# Edits to an antibody Fv against a DUF4351 domain-containing protein

The target was a DUF4351 domain-containing protein from Acaryochloris thomasi.

Target sequence: MKQSVIYQDIEGVGREKGRQEEGQSLVLRQLAHRFGKLPSVVHQRIKSLSLQQTEDLSIALLDITDLSALETWLQERL

Starting Fv, numbered sequentially along each chain: VH: QVQLTESGPGLVAPSQSLSITCTVSGFSLTSANMHWVRQPPGKGLEWLVVIYPGGETNYNSALKSRLSISKDNSKSQVFLKMNSLQTDDTAMYYCARELSNVYWGQGTTLTVSS VL: DIELTQSPATLSVTPGDSVSLSCRASQSVESDVHWYQQKSHESPRLLIKYASFRMSGIPSRFSGSGSGTDFTLSINSVETEDFGMYFCQQGTSDEETFGGGTKLEIK

Computed backbone of the complex, before any changes:
């Protein structure tokens, strides 16, 4: 029971981290498609986003029109 | 449409400095990444440097001590400077604009010779 | 730094042949590999972005595949305008690197 709960907790953390990393990679590819290669600071900030923040960015991308707007969006969520 | 034109001195003596200008049209330097890439005669491509829309830069670390990139957004010009030229700096020098696609200039030849 | 090794150095073929060009990275670059064509006396042209995304205007006989360290550019039924140099390029870090190139030449 306790060992099973621990394995479920570890697996759940691993699954969430995998979804976070996959979402970050997808968003980064979409942004690089629109704006070209991103500056390292911007890239690193996106890699630090939570799963929820990554999902929020994937929606906000629809309205982000340039790199400056992206940088502002990220700054507001430090 | 998107156009990039490199201009430079052509022939330079060893130990001197290079200054090359990339003049662009059809897009704003505030919206695109700009790269310099060189190609020695008969050899492959060597990436030198990028300047981002906001002015941030990344350099080829092997050459960073000798390279400087800058731009003038209002003149639509990107500048490459390279110090302490040697004969193995002889190459075609290209500027390139990167967004979703990459457009290259026709290049300008630099020969470093006594 | 990340080294890209292209093979073969030269590939001699007859128009109509299908070919594969290899690019291997010294460490994982995920899918951040891009393919360029350079014909004699011309500037490079981007063919494939992010390993497999064919750019607008590039013929469908060009395709790319791979991830991690091994990448392939495939040309199905080579045409005479395809002869020239092919370079892979990576951009996963602050520095970008090109491979040494593969020359595609007529047999």
């Amino acid at each position: 029971m306790k060992q099973s709960v621990i394995y479920q907790d570890i697996e759940g953390v691993g699954r969430e981290k995998g979804r976070q990393e996959e979402g970050q990679s997808l968003v980064l590819r979409q942004l690089a498609h629109r704006f070209g290669k991103l500056p390292s600071v911007v890239h690193q900030r996106i890699k630090s986003l939570s799963l929820q923040q990554t999902e929020d960015l994937s929606i906000a991308l629809l309205d982000i029109t340039d790199l400056s707007a992206l940088e502002t969006w990220l700054q507001e969520r430090l | 449409q998107v156009q990039l034109t490199e201009s430079g001195p052509g022939l330079v003596a060893p130990s001197q400095s290079l200054s090359i200008t990339c003049t662009v049209s059809g897009f704003s330097l505030t919206s695109a990444n700009m790269h310099w890439v060189r190609q020695p005669p008969g050899k492959g491509l060597e990436w030198l440097v990028v300047i981002y829309p906001g002015g941030e830069t990344n350099y080829n670390s092997a050459l960073k001590s000798r390279l400087s990139i800058s731009k003038d957004n209002s003149k639509s010009q990107v500048f490459l400077k390279m110090n302490s030229l040697q004969t193995d700096d002889t190459a075609m020098y290209y500027c390139a604009r990167e967004l979703s696609n990459v457009y290259w200039g026709q290049g300008t030849t630099l020969t470093v010779s006594s | 730094d990340i080294e890209l090794t292209q093979s073969p150095a030269t590939l001699s073929v007859t128009p109509g042949d299908s070919v594969s060009l290899s690019c291997r990275a010294s460490q994982s670059v995920e899918s951040d590999v891009h393919w360029y064509q350079q014909k004699s006396h011309e500037s490079p042209r981007l063919l494939i972005k992010y390993a497999s995304f064919r750019m607008s205007g590039i013929p469908s006989r060009f395709s790319g595949s791979g991830s991690g360290t091994d990448f392939t550019l495939s040309i199905n039924s080579v045409e005479t305008e395809d002869f020239g140099m092919y370079f892979c390029q990576q951009g996963t870090s602050d520095e970008e690197t090109f491979g040494g190139g593969t020359k595609l030449e007529i047999k």

All structures and binding outcomes here were predicted by a model, not measured.

1. VH Y52N with VL F53W greatly reduced predicted binding. In the starting design, VH Y52 lay against target loop residues L38 and P39, and VL F53 against target H33 in the preceding helix. The variant could not be placed reliably, so either the lost ring or the enlarged one could have been responsible.

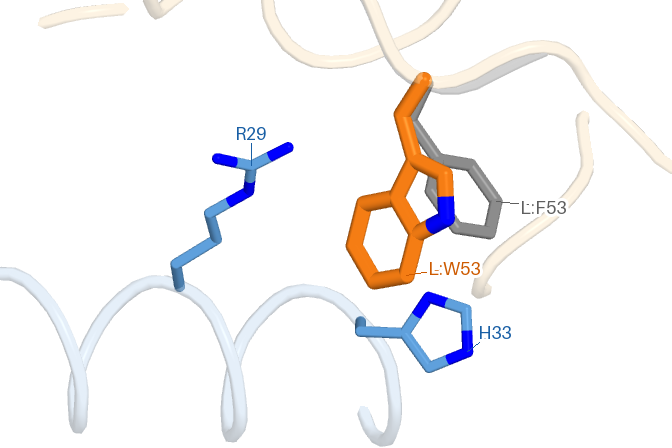
VL F53W, overlaid on the earlier pose, with the old side chain gray, the new one orange and target R29 and H33 blue. The close-ups each come from a single predicted structure, whose polar contacts are dashed; the text counts only contacts that most of the models share.

2. With VH Y52G/S100A, predicted affinity fell sharply. VH S100 had only grazed target H33, whereas glycine removed the whole side chain that covered target L38 and P39. That seemed the likelier cause, though no dependable pose emerged to confirm it.

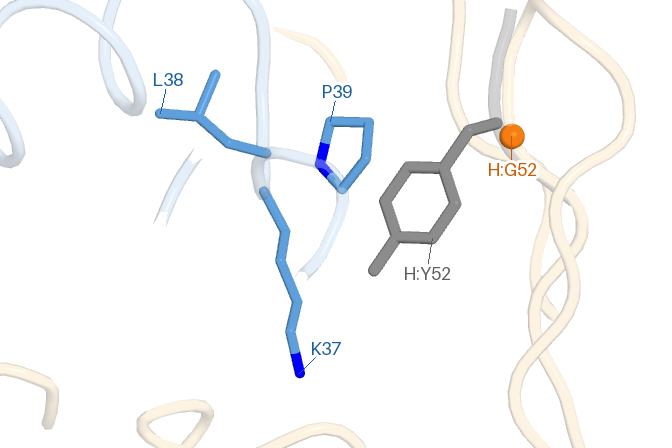
VH Y52G beside target K37, L38 and P39.

3. VH N33K with VL D94A left predicted binding much reduced. VH N33 had hydrogen-bonded to the backbone of target K37, and VL D94 to target S40. The new arrangement was uncertain, but both bonds were at risk, and a lysine near target K37 may have added repulsion.

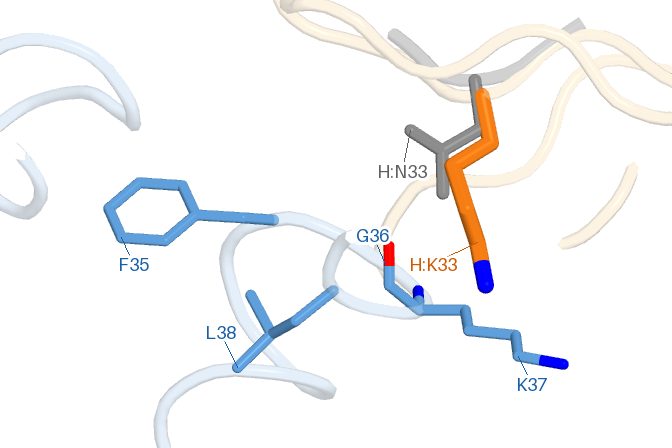
VH N33K on the earlier pose, with target F35 through L38.

4. Predicted affinity fell with VH E98D and VL G91M. The shorter aspartate still touched target G36 and bonded to the K37 backbone, but no longer packed against K37. The methionine did rest on that lysine, at the cost of the backbone hydrogen bond from VL G91. Either loss could have mattered.

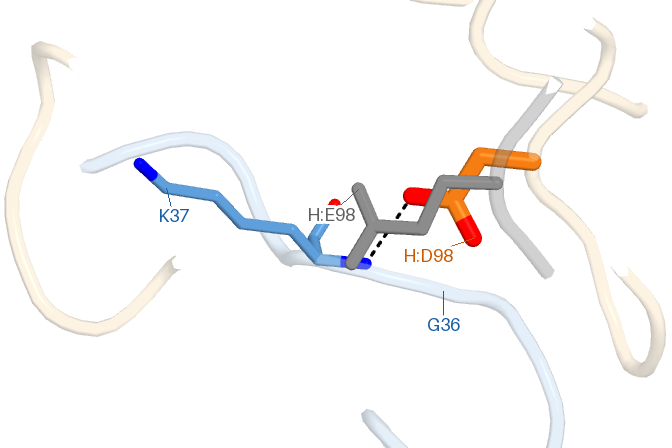
VH E98D beside target G36 and K37.

5. VH N58F/S100P reduced predicted binding. VH N58 had only brushed target S40, while phenylalanine settled against P39; proline gave up the faint contact with target H33. VL D94 engaged target S40 further, and packing on target G36 passed from VH E98 to VH L99. The added contacts brought no net benefit.

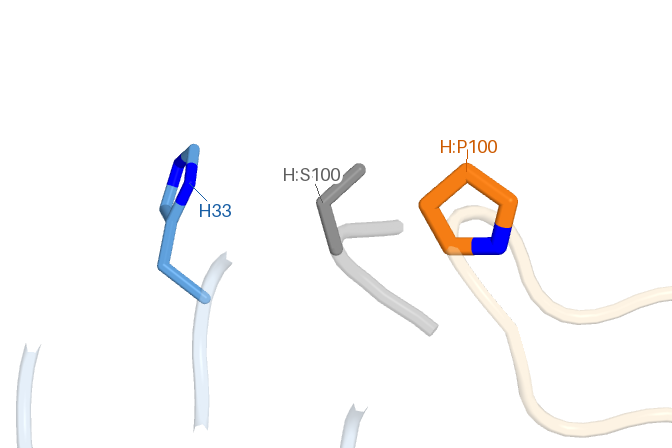
VH S100P near target H33.

6. VH N58S/S100P also lowered predicted affinity. Neither new residue held a steady target contact, although VL Y50 gained packing on target H33. Proline was common to this variant and the previous one, suggesting that its rigid backbone, which lacks an amide hydrogen, suited CDR-H3 poorly. It was not tested alone.

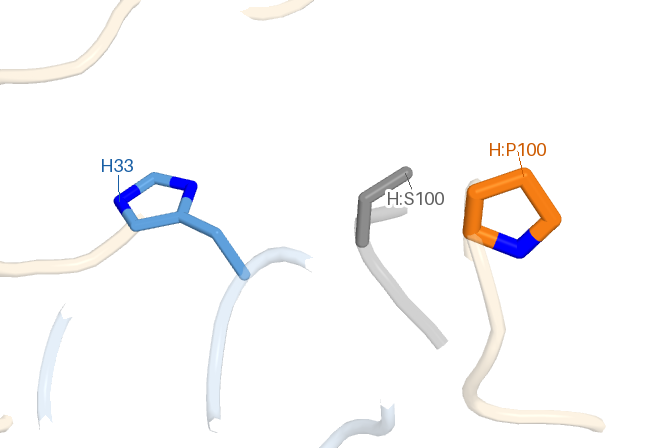
VH S100P with target H33.

7. For VL K49L/E96W, predicted binding was greatly reduced. VL K49 had lightly touched target A32 and H33, and VL E96 target K37. These slight contacts did not explain so large a drop, and no reliable pose was found. Hydrophobic side chains may have fitted badly in these polar surroundings.

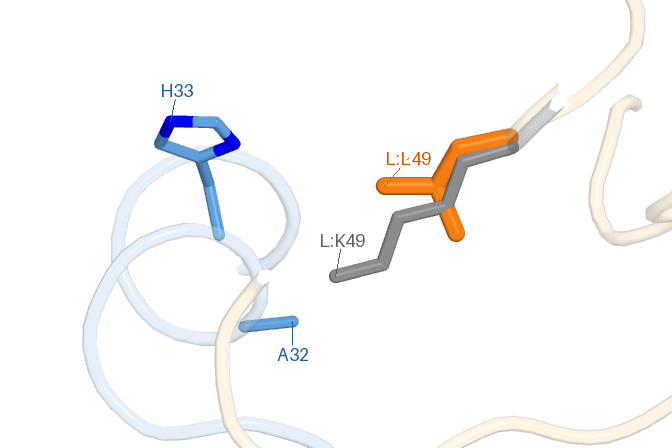
VL K49L on the earlier pose, near target A32 and H33.

8. VH Y52I/E56R brought a steep fall in predicted affinity. VH E56 had sat near target E71, so arginine might have eased a repulsion, but the complex could not be modelled with confidence. Branched isoleucine was perhaps a poor substitute for a flat ring over target L38 and P39.

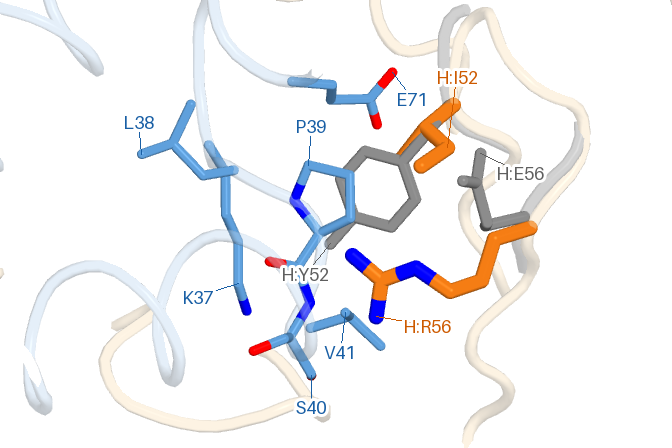
VH Y52I/E56R on the earlier pose, with target K37 through V41 and E71.

9. VH Y52P with VL E96D strongly reduced predicted binding. Proline removed the ring on target L38 and P39 and may have distorted CDR-H2, while aspartate shortened the acid near target K37. With no trustworthy pose, their effects could not be separated.

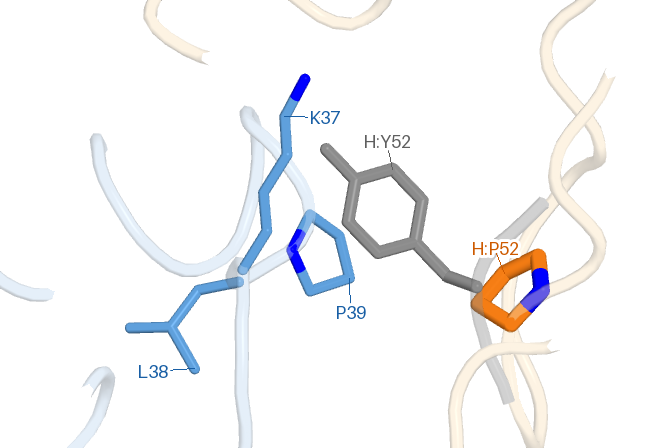
VH Y52P beside target K37, L38 and P39.

10. With VH E98K and VL E96K, predicted affinity fell a long way. Both glutamates had been near target K37, with VH E98 bonding to its backbone and packing on it and G36. The placement became uncertain, plausibly because two positive charges now confronted the target's lysine.

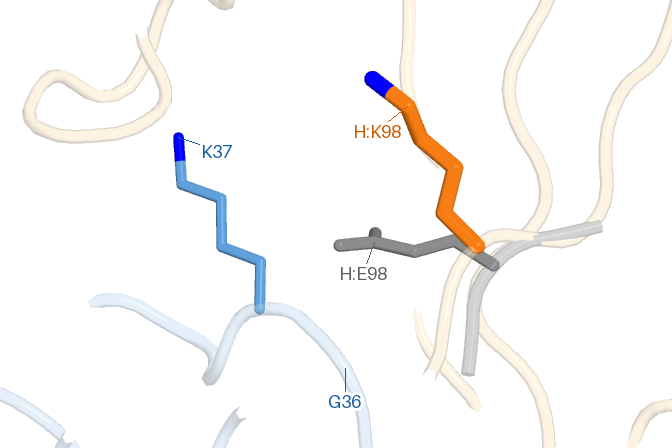
VH E98K on the earlier pose, with target G36 and K37.

11. VH L99Q with VL E95S improved predicted binding, and both edits were carried forward. Leucine's packing on target F35 gave way to light glutamine contacts along A32 through G36, and serine dropped a marginal contact with target K37. Elsewhere, VH E56 gained a hydrogen bond to the target S40 backbone, and VL Y50 packed on target H33. A polar residue may have suited the exposed backbone at the helix end, though neither edit was isolated.

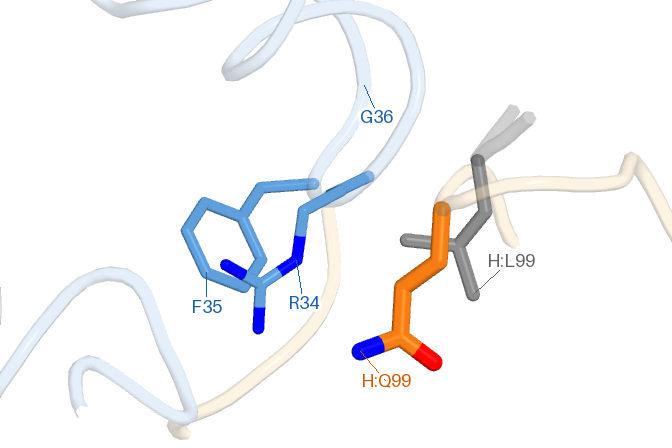
VH L99Q beside target R34, F35 and G36.

12. VH E56H with VL K49T sharply reduced predicted binding relative to the best design so far. In that design, VH E56 touched target P39 and bonded to the S40 backbone, while VL K49 lay against target H33 and hydrogen-bonded to its side chain and backbone. The variant had no reliable pose; threonine was probably too short to replace the lysine.

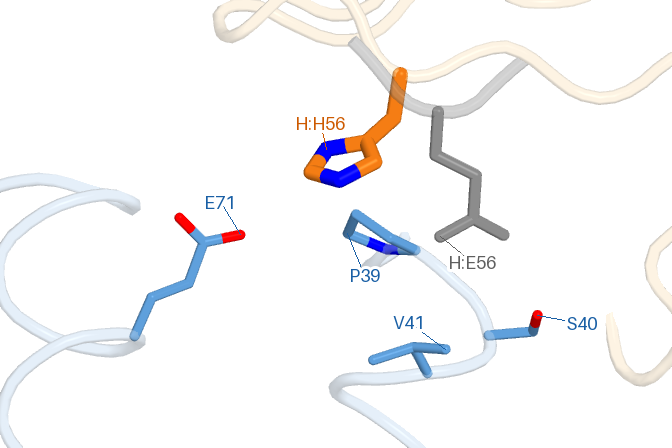
VH E56H with target P39, S40, V41 and E71.

13. VL Y50K/E96I caused a large fall in predicted affinity. The tyrosine had covered target R29, A32 and H33, and the glutamate had formed a salt bridge with target K37. Neither replacement kept a steady contact, so the hold on both helix and loop apparently suffered. VH Y52 also lost its packing on target K37, and VH E56 its bond to target S40.

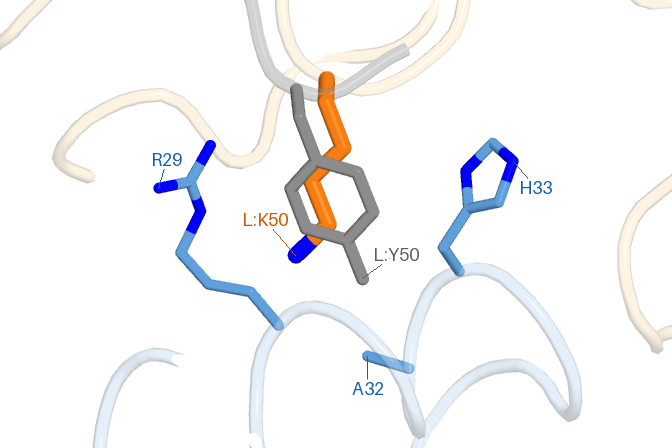
VL Y50K near target R29, A32 and H33.

14. VH S31D with VL G91E left predicted binding essentially unchanged, and neither edit was kept. The glutamate preserved the backbone hydrogen bond to target K37 and added packing on it. VH S31 had made no steady contact, and aspartate there approached the like charge of target D66. A gain and a penalty may have cancelled.

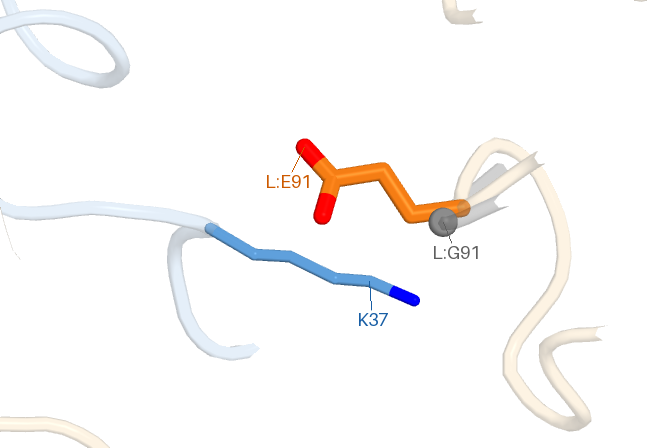
VL G91E beside target K37.

15. With VH Y52K/E98D, predicted binding was severely reduced. The tyrosine had spanned target K37 through P39, and the glutamate had met target G36 and the K37 backbone. No dependable pose remained. VH E98D had accompanied a smaller loss in variant 4, which cast suspicion on the lysine, though the backgrounds differed.

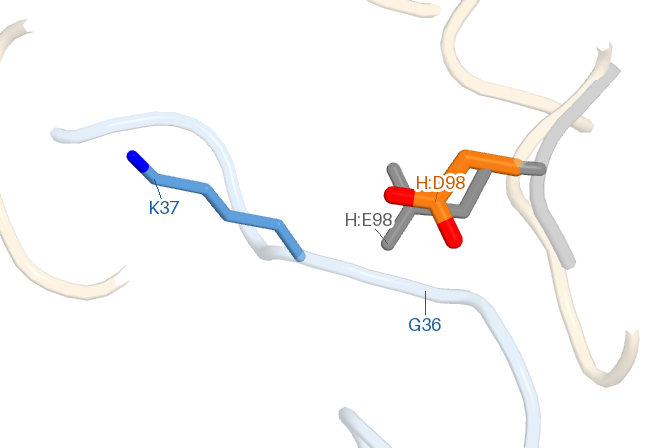
VH E98D on the earlier pose, with target G36 and K37.

16. Predicted affinity rose with VL G91T/S95D, which became the best design so far. Threonine kept the backbone hydrogen bond to target K37, and aspartate, like serine, made no steady contact. VH Y52 lost its packing on target K37, and VH E56 its bond to target S40. The contacts did not explain the gain.

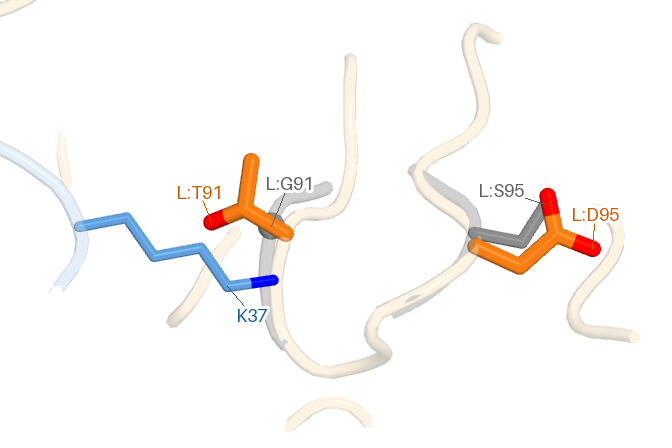
VL G91T/S95D with target K37.

17. VH Y52F with VL Y50L improved predicted binding, and both edits were kept. Phenylalanine stayed on target L38 and P39 and also reached K37, consistent with the ring mattering more than the hydroxyl. Leucine retained target A32 and H33 and added packing and a backbone hydrogen bond to R29, which VL S52 now bonded to as well. These gains apparently outweighed losing the VH E56 contact with target P39 and the VL E96 salt bridge to target K37.

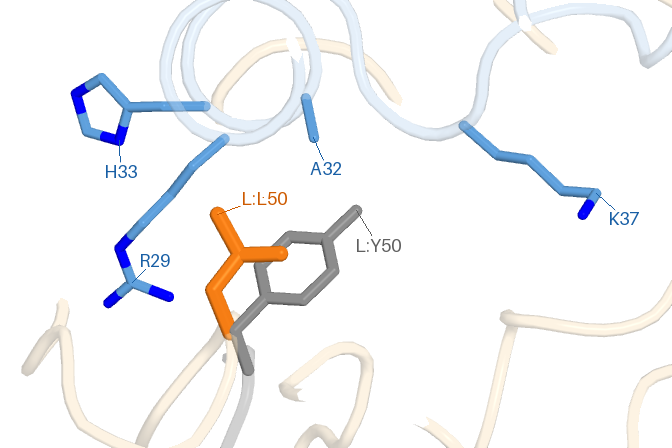
VL Y50L with target R29, A32, H33 and K37.

Variant 17 was the best overall, with predicted binding greatly improved over the start. It carried VH Y52F/L99Q and VL Y50L/G91T/E95D, and its interface was modelled with confidence.

Final Fv: VH: QVQLTESGPGLVAPSQSLSITCTVSGFSLTSANMHWVRQPPGKGLEWLVVIFPGGETNYNSALKSRLSISKDNSKSQVFLKMNSLQTDDTAMYYCAREQSNVYWGQGTTLTVSS VL: DIELTQSPATLSVTPGDSVSLSCRASQSVESDVHWYQQKSHESPRLLIKLASFRMSGIPSRFSGSGSGTDFTLSINSVETEDFGMYFCQQTTSDDETFGGGTKLEIK

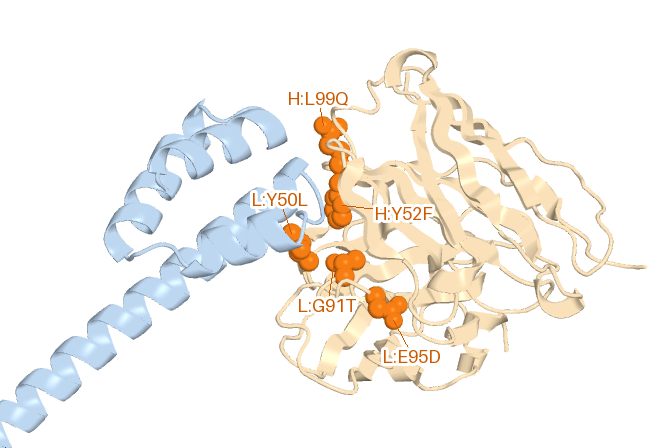
The final complex, with the target pale blue, the binder pale orange and side chains that differ from the start as orange spheres.

The predictions favored a binder that surrounded target K37 with polar partners. In the final model, VH N33 and E98 bonded to its backbone, the backbones of VL T91 and S93 bonded to it, and VL D94 supplied a salt bridge. Nearby, VH Q99 and S100 paired backbone to backbone with target G36 and R34.

An aromatic ring at VH 52 appeared best suited to target K37 through P39, with VH P53 resting on target L67. Along the helix, the models favored hydrophobic packing from VL L50 and F53, a long hydrogen-bonding side chain at VL 49 for target H33, and a small polar one at VL 52 for target R29.

The predictions argued against non-aromatic residues at VH 52, proline at VH 100, a shorter acid at VH 98, hydrophobic residues at VL 96 and new positive charges around target K37. Because every variant paired two edits, each of these preferences remained an inference.